# Side chains at the interface of a minibinder and a DUF4406 protein

The starting design is a 76-residue minibinder that lays two helices against a mostly helical face of its target, a DUF4406 domain-containing protein from Enterococcus.

Target sequence: MSPKVVISGSMDFQKEYKELVQSFESKGCVVIDYPKLSNNLAEEYPIILSNYFRNIEAADIFYLFNKEKNEMPGYIGAASFSELAYAVSQNLIHDKQIEIILAERPAENVPCSPEVKLWLQYEWLKIDNETDRF

Starting binder sequence: LRERFRRLWARFFDLAMRAILRLIRSGDGDDEEEDRIVAAFDSAFNFLLRQFAEGTPEALARARRRFAELEREFAQ

On binder helix 1, F13 sits among target F53, A85, Y86 and S89, while M17, I20, L21 and I24 cover the patch around target Y45. Helix 2 sets V38 and D42 against target F81, and F45 against target V88 and W119. At one end, binder R2, R6, W9 and F52 gather around target I93.

All structures and changes in binding described here are computed, not measured. Each variant carries one substitution and is compared with the parent sequence, meaning the best design up to that point.

## The aromatic residues of helix 1 and the start of helix 2

Which direction does the predicted affinity move with W9F?

Upward. Both tryptophan and phenylalanine at this helix 1 position rest against target I93, so the contacts alone do not explain the gain. The smaller ring, which has no polar NH, may fit the isoleucine more easily. W9F joins the parent sequence.

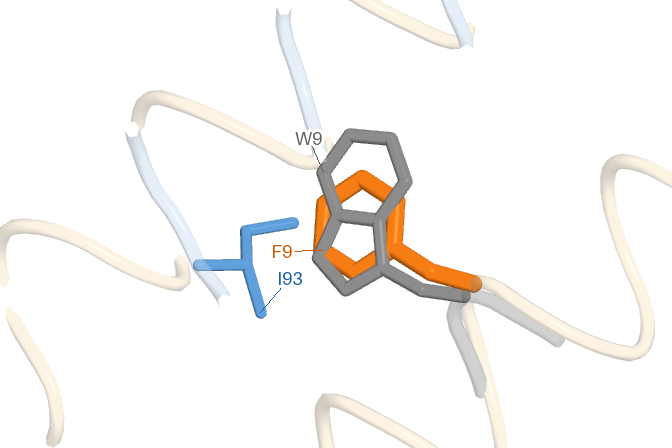
W9F beside target I93, with the old side chain in gray, the new one in orange and the target in blue. The close-ups each come from a single predicted structure, whose polar contacts are dashed; the text goes by what most predictions agree on, which may be fewer bonds.

Is predicted binding gained or reduced with E34L?

Greatly reduced. Binder E34, on helix 2, lies against target G77 and A78 and hydrogen-bonds to target Y75 and the backbone of A78. A leucine side chain can make neither bond, which may be why the variant has no reliable placement on the target. E34 stays.

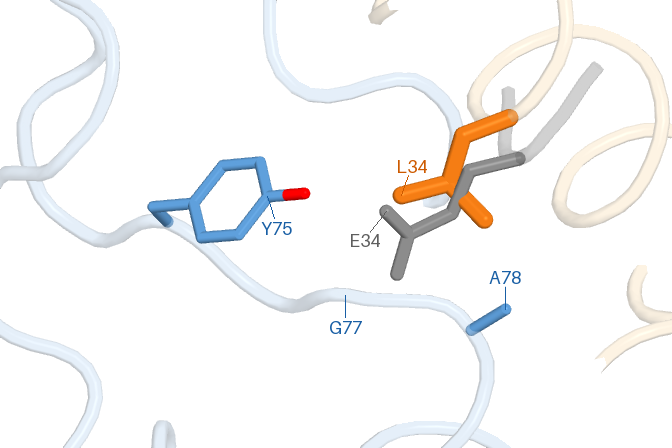
E34L with target Y75, G77 and A78.

Is it true, as my colleague thinks, that F13N should bind more poorly than the parent sequence?

Yes, it is predicted to bind far more poorly. The ring of binder F13 nestles among target F53, A85, Y86 and S89, whereas the variant yields no convincing complex. Asparagine is small and polar, and probably leaves this largely nonpolar pocket unfilled.

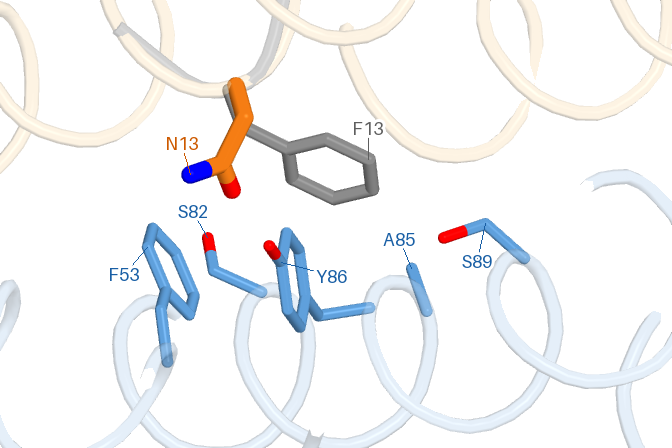
F13N laid onto the earlier design's pose, with target F53, A85, Y86 and S89.

We are deciding which designs to keep, so should F9P bind worse than the parent sequence?

Yes, it is expected to bind much worse, and F9 is kept. The ring that meets target I93 is gone, and the binder's position becomes uncertain. Proline also lacks the backbone NH that a helix uses for hydrogen bonding, so it may distort helix 1.

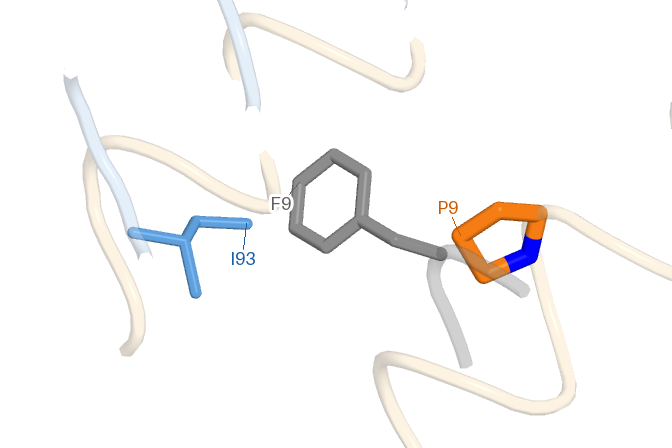
F9P next to target I93.

Which way does F13R move the computed affinity?

Sharply downward. Arginine replaces the neutral ring between target F53 and Y86 with a long, charged side chain, and no dependable binding arrangement emerges. The likely difficulty is the cost of taking that charge out of water and into a mostly nonpolar site.

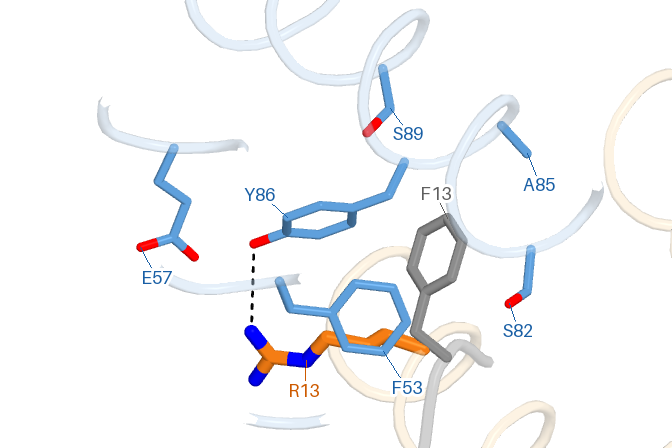
F13R among target F53, E57, A85, Y86 and S89.

Does modelled binding grow or shrink with F13Y?

It shrinks a great deal. Tyrosine keeps the ring that contacts target F53, A85, Y86 and S89 and adds only a hydroxyl, yet the variant cannot be placed with confidence. The pocket may offer that hydroxyl neither room nor a suitable hydrogen-bond partner. The parent sequence retains F13.

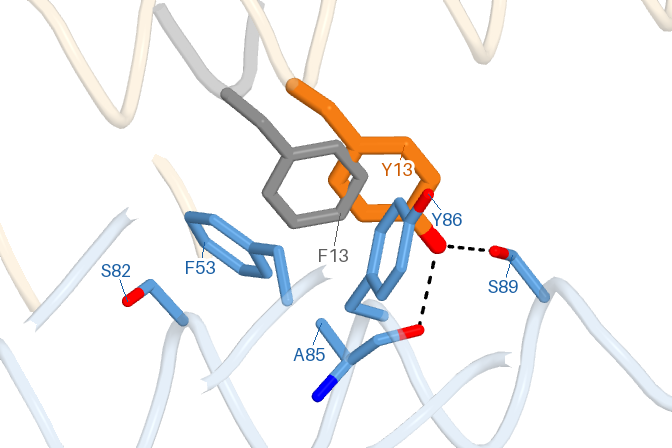
F13Y with target F53, S82, A85, Y86 and S89.

## Nonpolar contacts along both helices

My colleague expects L49F to weaken binding; do you agree?

Yes, the predicted loss is large. Binder L49, on helix 2, touches target L92 and I93 in the parent sequence. Phenylalanine keeps L92, leaves I93 and reaches target V88, S89, W119 and W124. Meanwhile binder F45 loses target V88, binder V38 loses target F81, and binder M17 loses target P46. The bulkier ring seems to win its contacts by disturbing the fit elsewhere, and it is not carried forward.

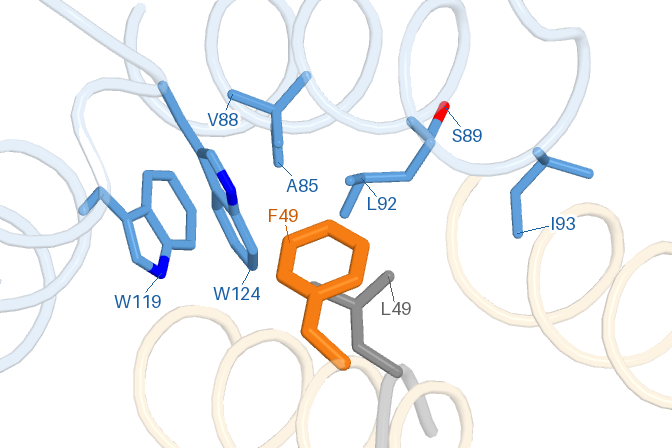
L49F among target V88, S89, L92, I93, W119 and W124.

In choosing what to keep, should we expect I20L to bind worse than the parent sequence?

Yes, the prediction is far worse. Binder I20, on helix 1, fits against target Y45 and A78, but with leucine there is no trustworthy model of the complex. The two side chains match in size and are both nonpolar, so shape is the likely issue: isoleucine branches next to the backbone, leucine one carbon farther out.

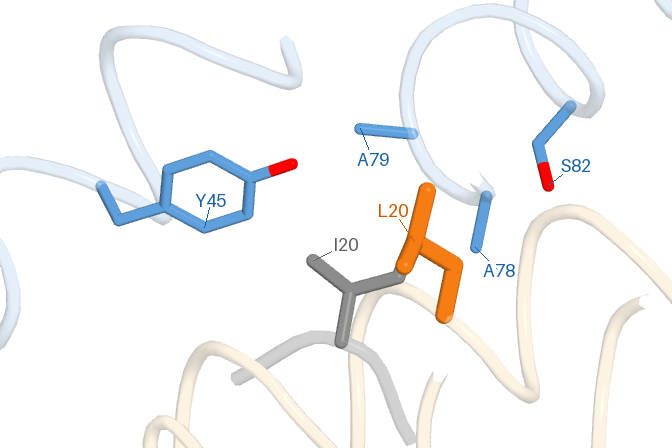
I20L with target Y45, A78, A79 and S82.

Where does the predicted affinity go with F45D?

Steeply down. Binder F45 spreads its ring from helix 2 across target A85, V88, S89 and W119. Aspartate removes that broad surface and brings a negative charge to a mostly nonpolar patch, which plausibly explains why the variant finds no clear position.

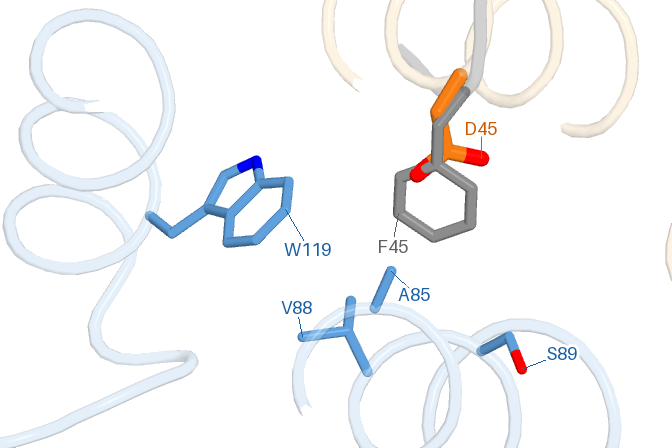
F45D laid onto the earlier design's pose, with target A85, V88, S89 and W119.

Is computed binding gained or reduced with F13I?

Heavily reduced. Although isoleucine is nonpolar, it gives no credible fit in place of the ring among target F53, A85, Y86 and S89. Together with the asparagine, arginine and tyrosine variants, this suggests that the pocket needs both the flat shape and the nonpolar character of phenylalanine.

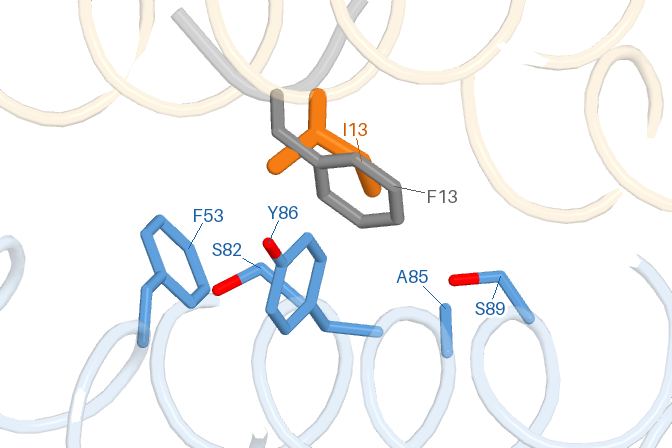
F13I with target F53, S82, A85, Y86 and S89.

Would you share my colleague's suspicion that L49P binds more poorly than the parent sequence?

Yes, its predicted binding is far weaker. The leucine that meets target L92 and I93 is lost, and the bound arrangement is left in doubt. Proline probably disrupts helix 2 as well as falling short of those residues. L49 remains.

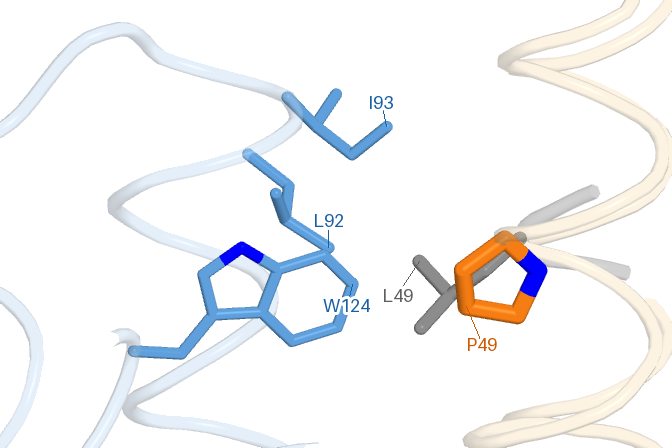
L49P near target L92, I93 and W124.

As we sort the designs, should I24V bind worse than the parent sequence?

No, it is predicted to bind about as well. Valine on helix 1 reaches the same target residues as isoleucine, L41, A42 and Y45, so the extra carbon appears dispensable. Elsewhere, binder R6 gains a salt bridge with target D95 and binder V38 meets target G77, while binder M17 and L49 lose target P46 and I93, respectively. With no net advantage, I24 stays.

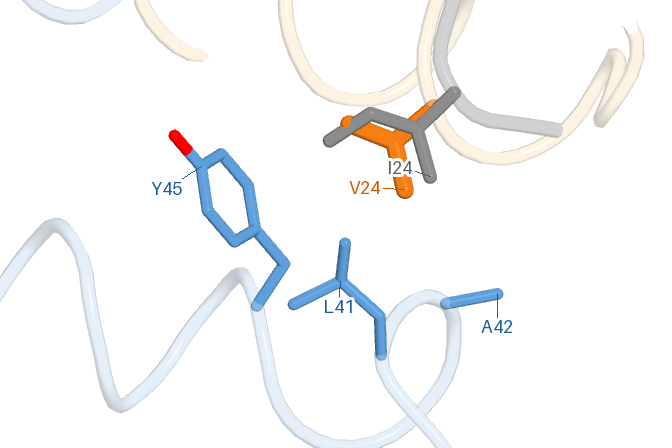
I24V against target L41, A42 and Y45.

## Around target F81 and the edges of the interface

In which direction does A16L move the modelled affinity?

Upward. Binder A16, one turn along helix 1 from F13, only grazes target S82. Leucine extends far enough to lie against both F81 and S82 of the target, probably filling a gap with nonpolar surface. A16L joins W9F in the parent sequence.

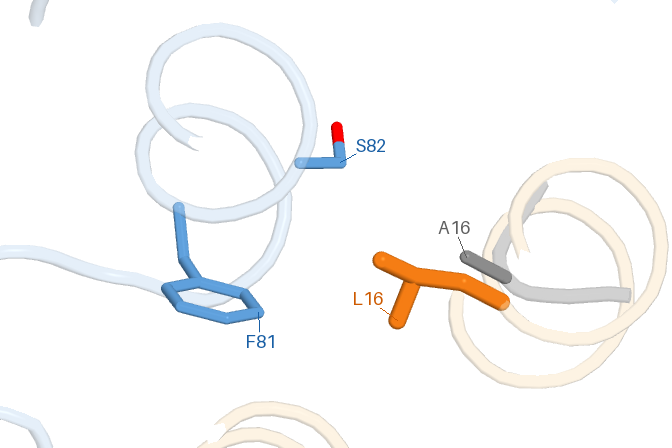
A16L beside target F81 and S82.

Is predicted binding gained or reduced with L16I?

Neither; it is essentially unchanged. Isoleucine contacts target F81 and S82 just as leucine does, which suggests that reach matters more here than the position of the branch. The parent sequence keeps L16.

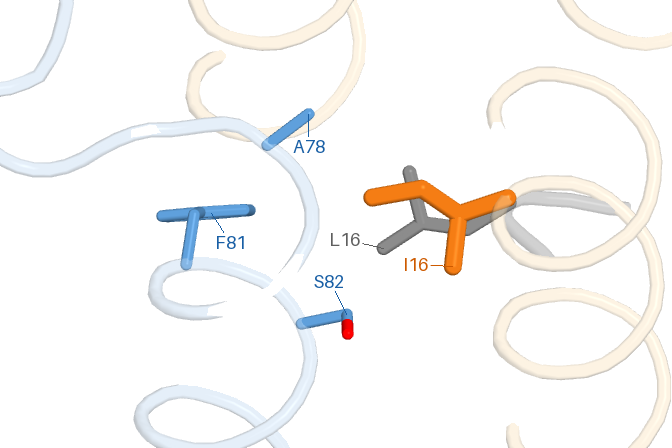
L16I with target A78, F81 and S82.

Is my colleague right to expect poorer binding from I20V?

No, computed binding is comparable. Valine preserves the contacts with target Y45 and A78. Like isoleucine, and unlike leucine, it branches at the beta carbon, supporting the idea that this site selects for shape. The leucine variant was made before A16L, however, so the comparison is imperfect. I20 is retained.

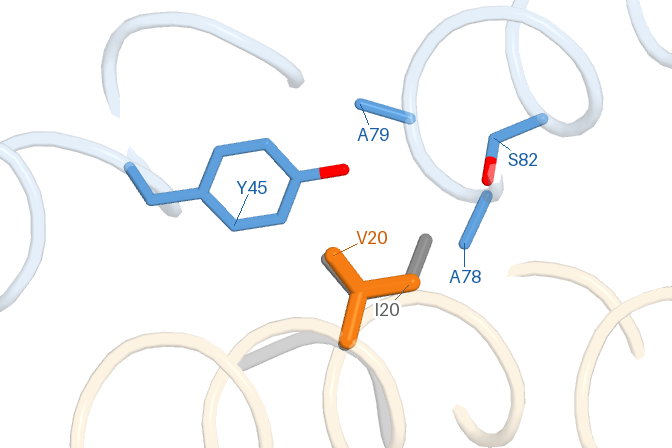
I20V with target Y45, A78, A79 and S82.

For our choice of designs, should F52Y bind worse than the parent sequence?

No, the prediction is about the same. On helix 2, tyrosine still leans on target I93 and adds a hydrogen bond to its backbone, but binder R2 loses its own bond to that backbone. One bond appears simply to replace the other, and F52 stays.

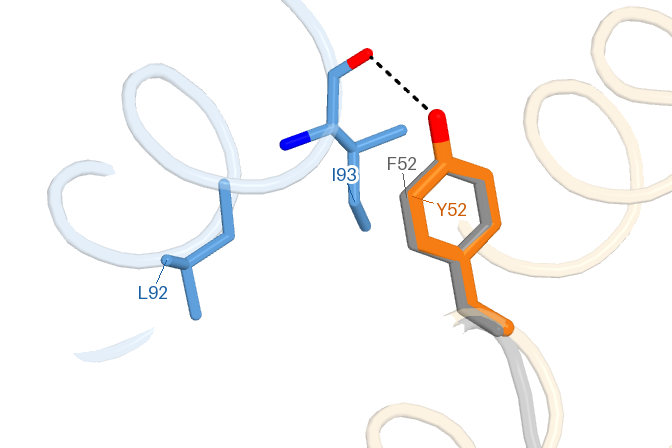
F52Y beside target L92 and I93.

Which way does the expected affinity move with D42K?

Nowhere; it stays roughly level. Binder D42, on helix 2, touches target F81, C112 and E115, placing two negative charges close together. Lysine keeps those neighbors and forms a salt bridge with target E115. Binder L49 also gains target W124, while binder V38 loses target F81. These shifts may cancel, or water may screen the charges enough to blunt the benefit. D42K is not carried forward.

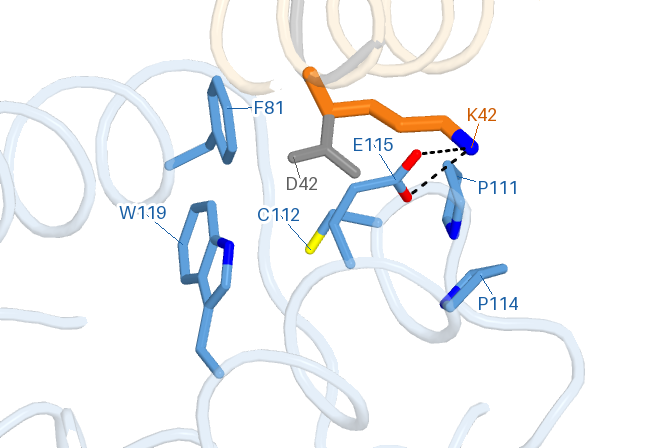
D42K among target F81, P111, C112, E115 and W119.

## The interface as a whole

The best design overall carries W9F and A16L, and is predicted to bind far better than the starting design, with a confidently modelled interface.

Final binder sequence: LRERFRRLFARFFDLLMRAILRLIRSGDGDDEEEDRIVAAFDSAFNFLLRQFAEGTPEALARARRRFAELEREFAQ

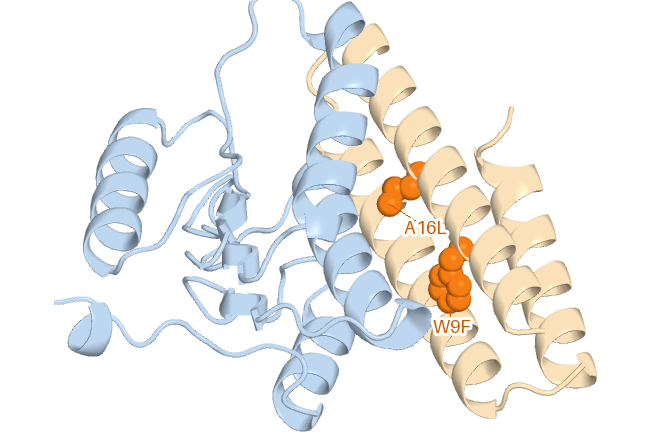
The whole final complex, with the target in pale blue, the binder in pale orange and the W9F and A16L side chains as orange spheres.

What does this target want from a binder?

The predictions favor a closely fitted nonpolar core on two unbroken helices. Binder F13 belongs in the pocket by target F53 and Y86, and binder F45 across target V88 and W119. Around them, the favored binder residues are phenylalanine at 9 against target I93, leucine or isoleucine at 16 against target F81 and S82, isoleucine or valine at 20 and 24 along target Y45, and leucine at 49 against target L92. At the polar edge, glutamate is favored over leucine at 34, probably for its hydrogen bonding.

The predictions argue against proline at 9 or 49, aspartate at 45, leucine at 20, phenylalanine at 49 and every replacement tried at 13, even tyrosine. A new hydrogen bond at 52 or salt bridge at 42 is tolerated but brings no predicted gain, so each added contact needs weighing against what the rest of the interface gives up.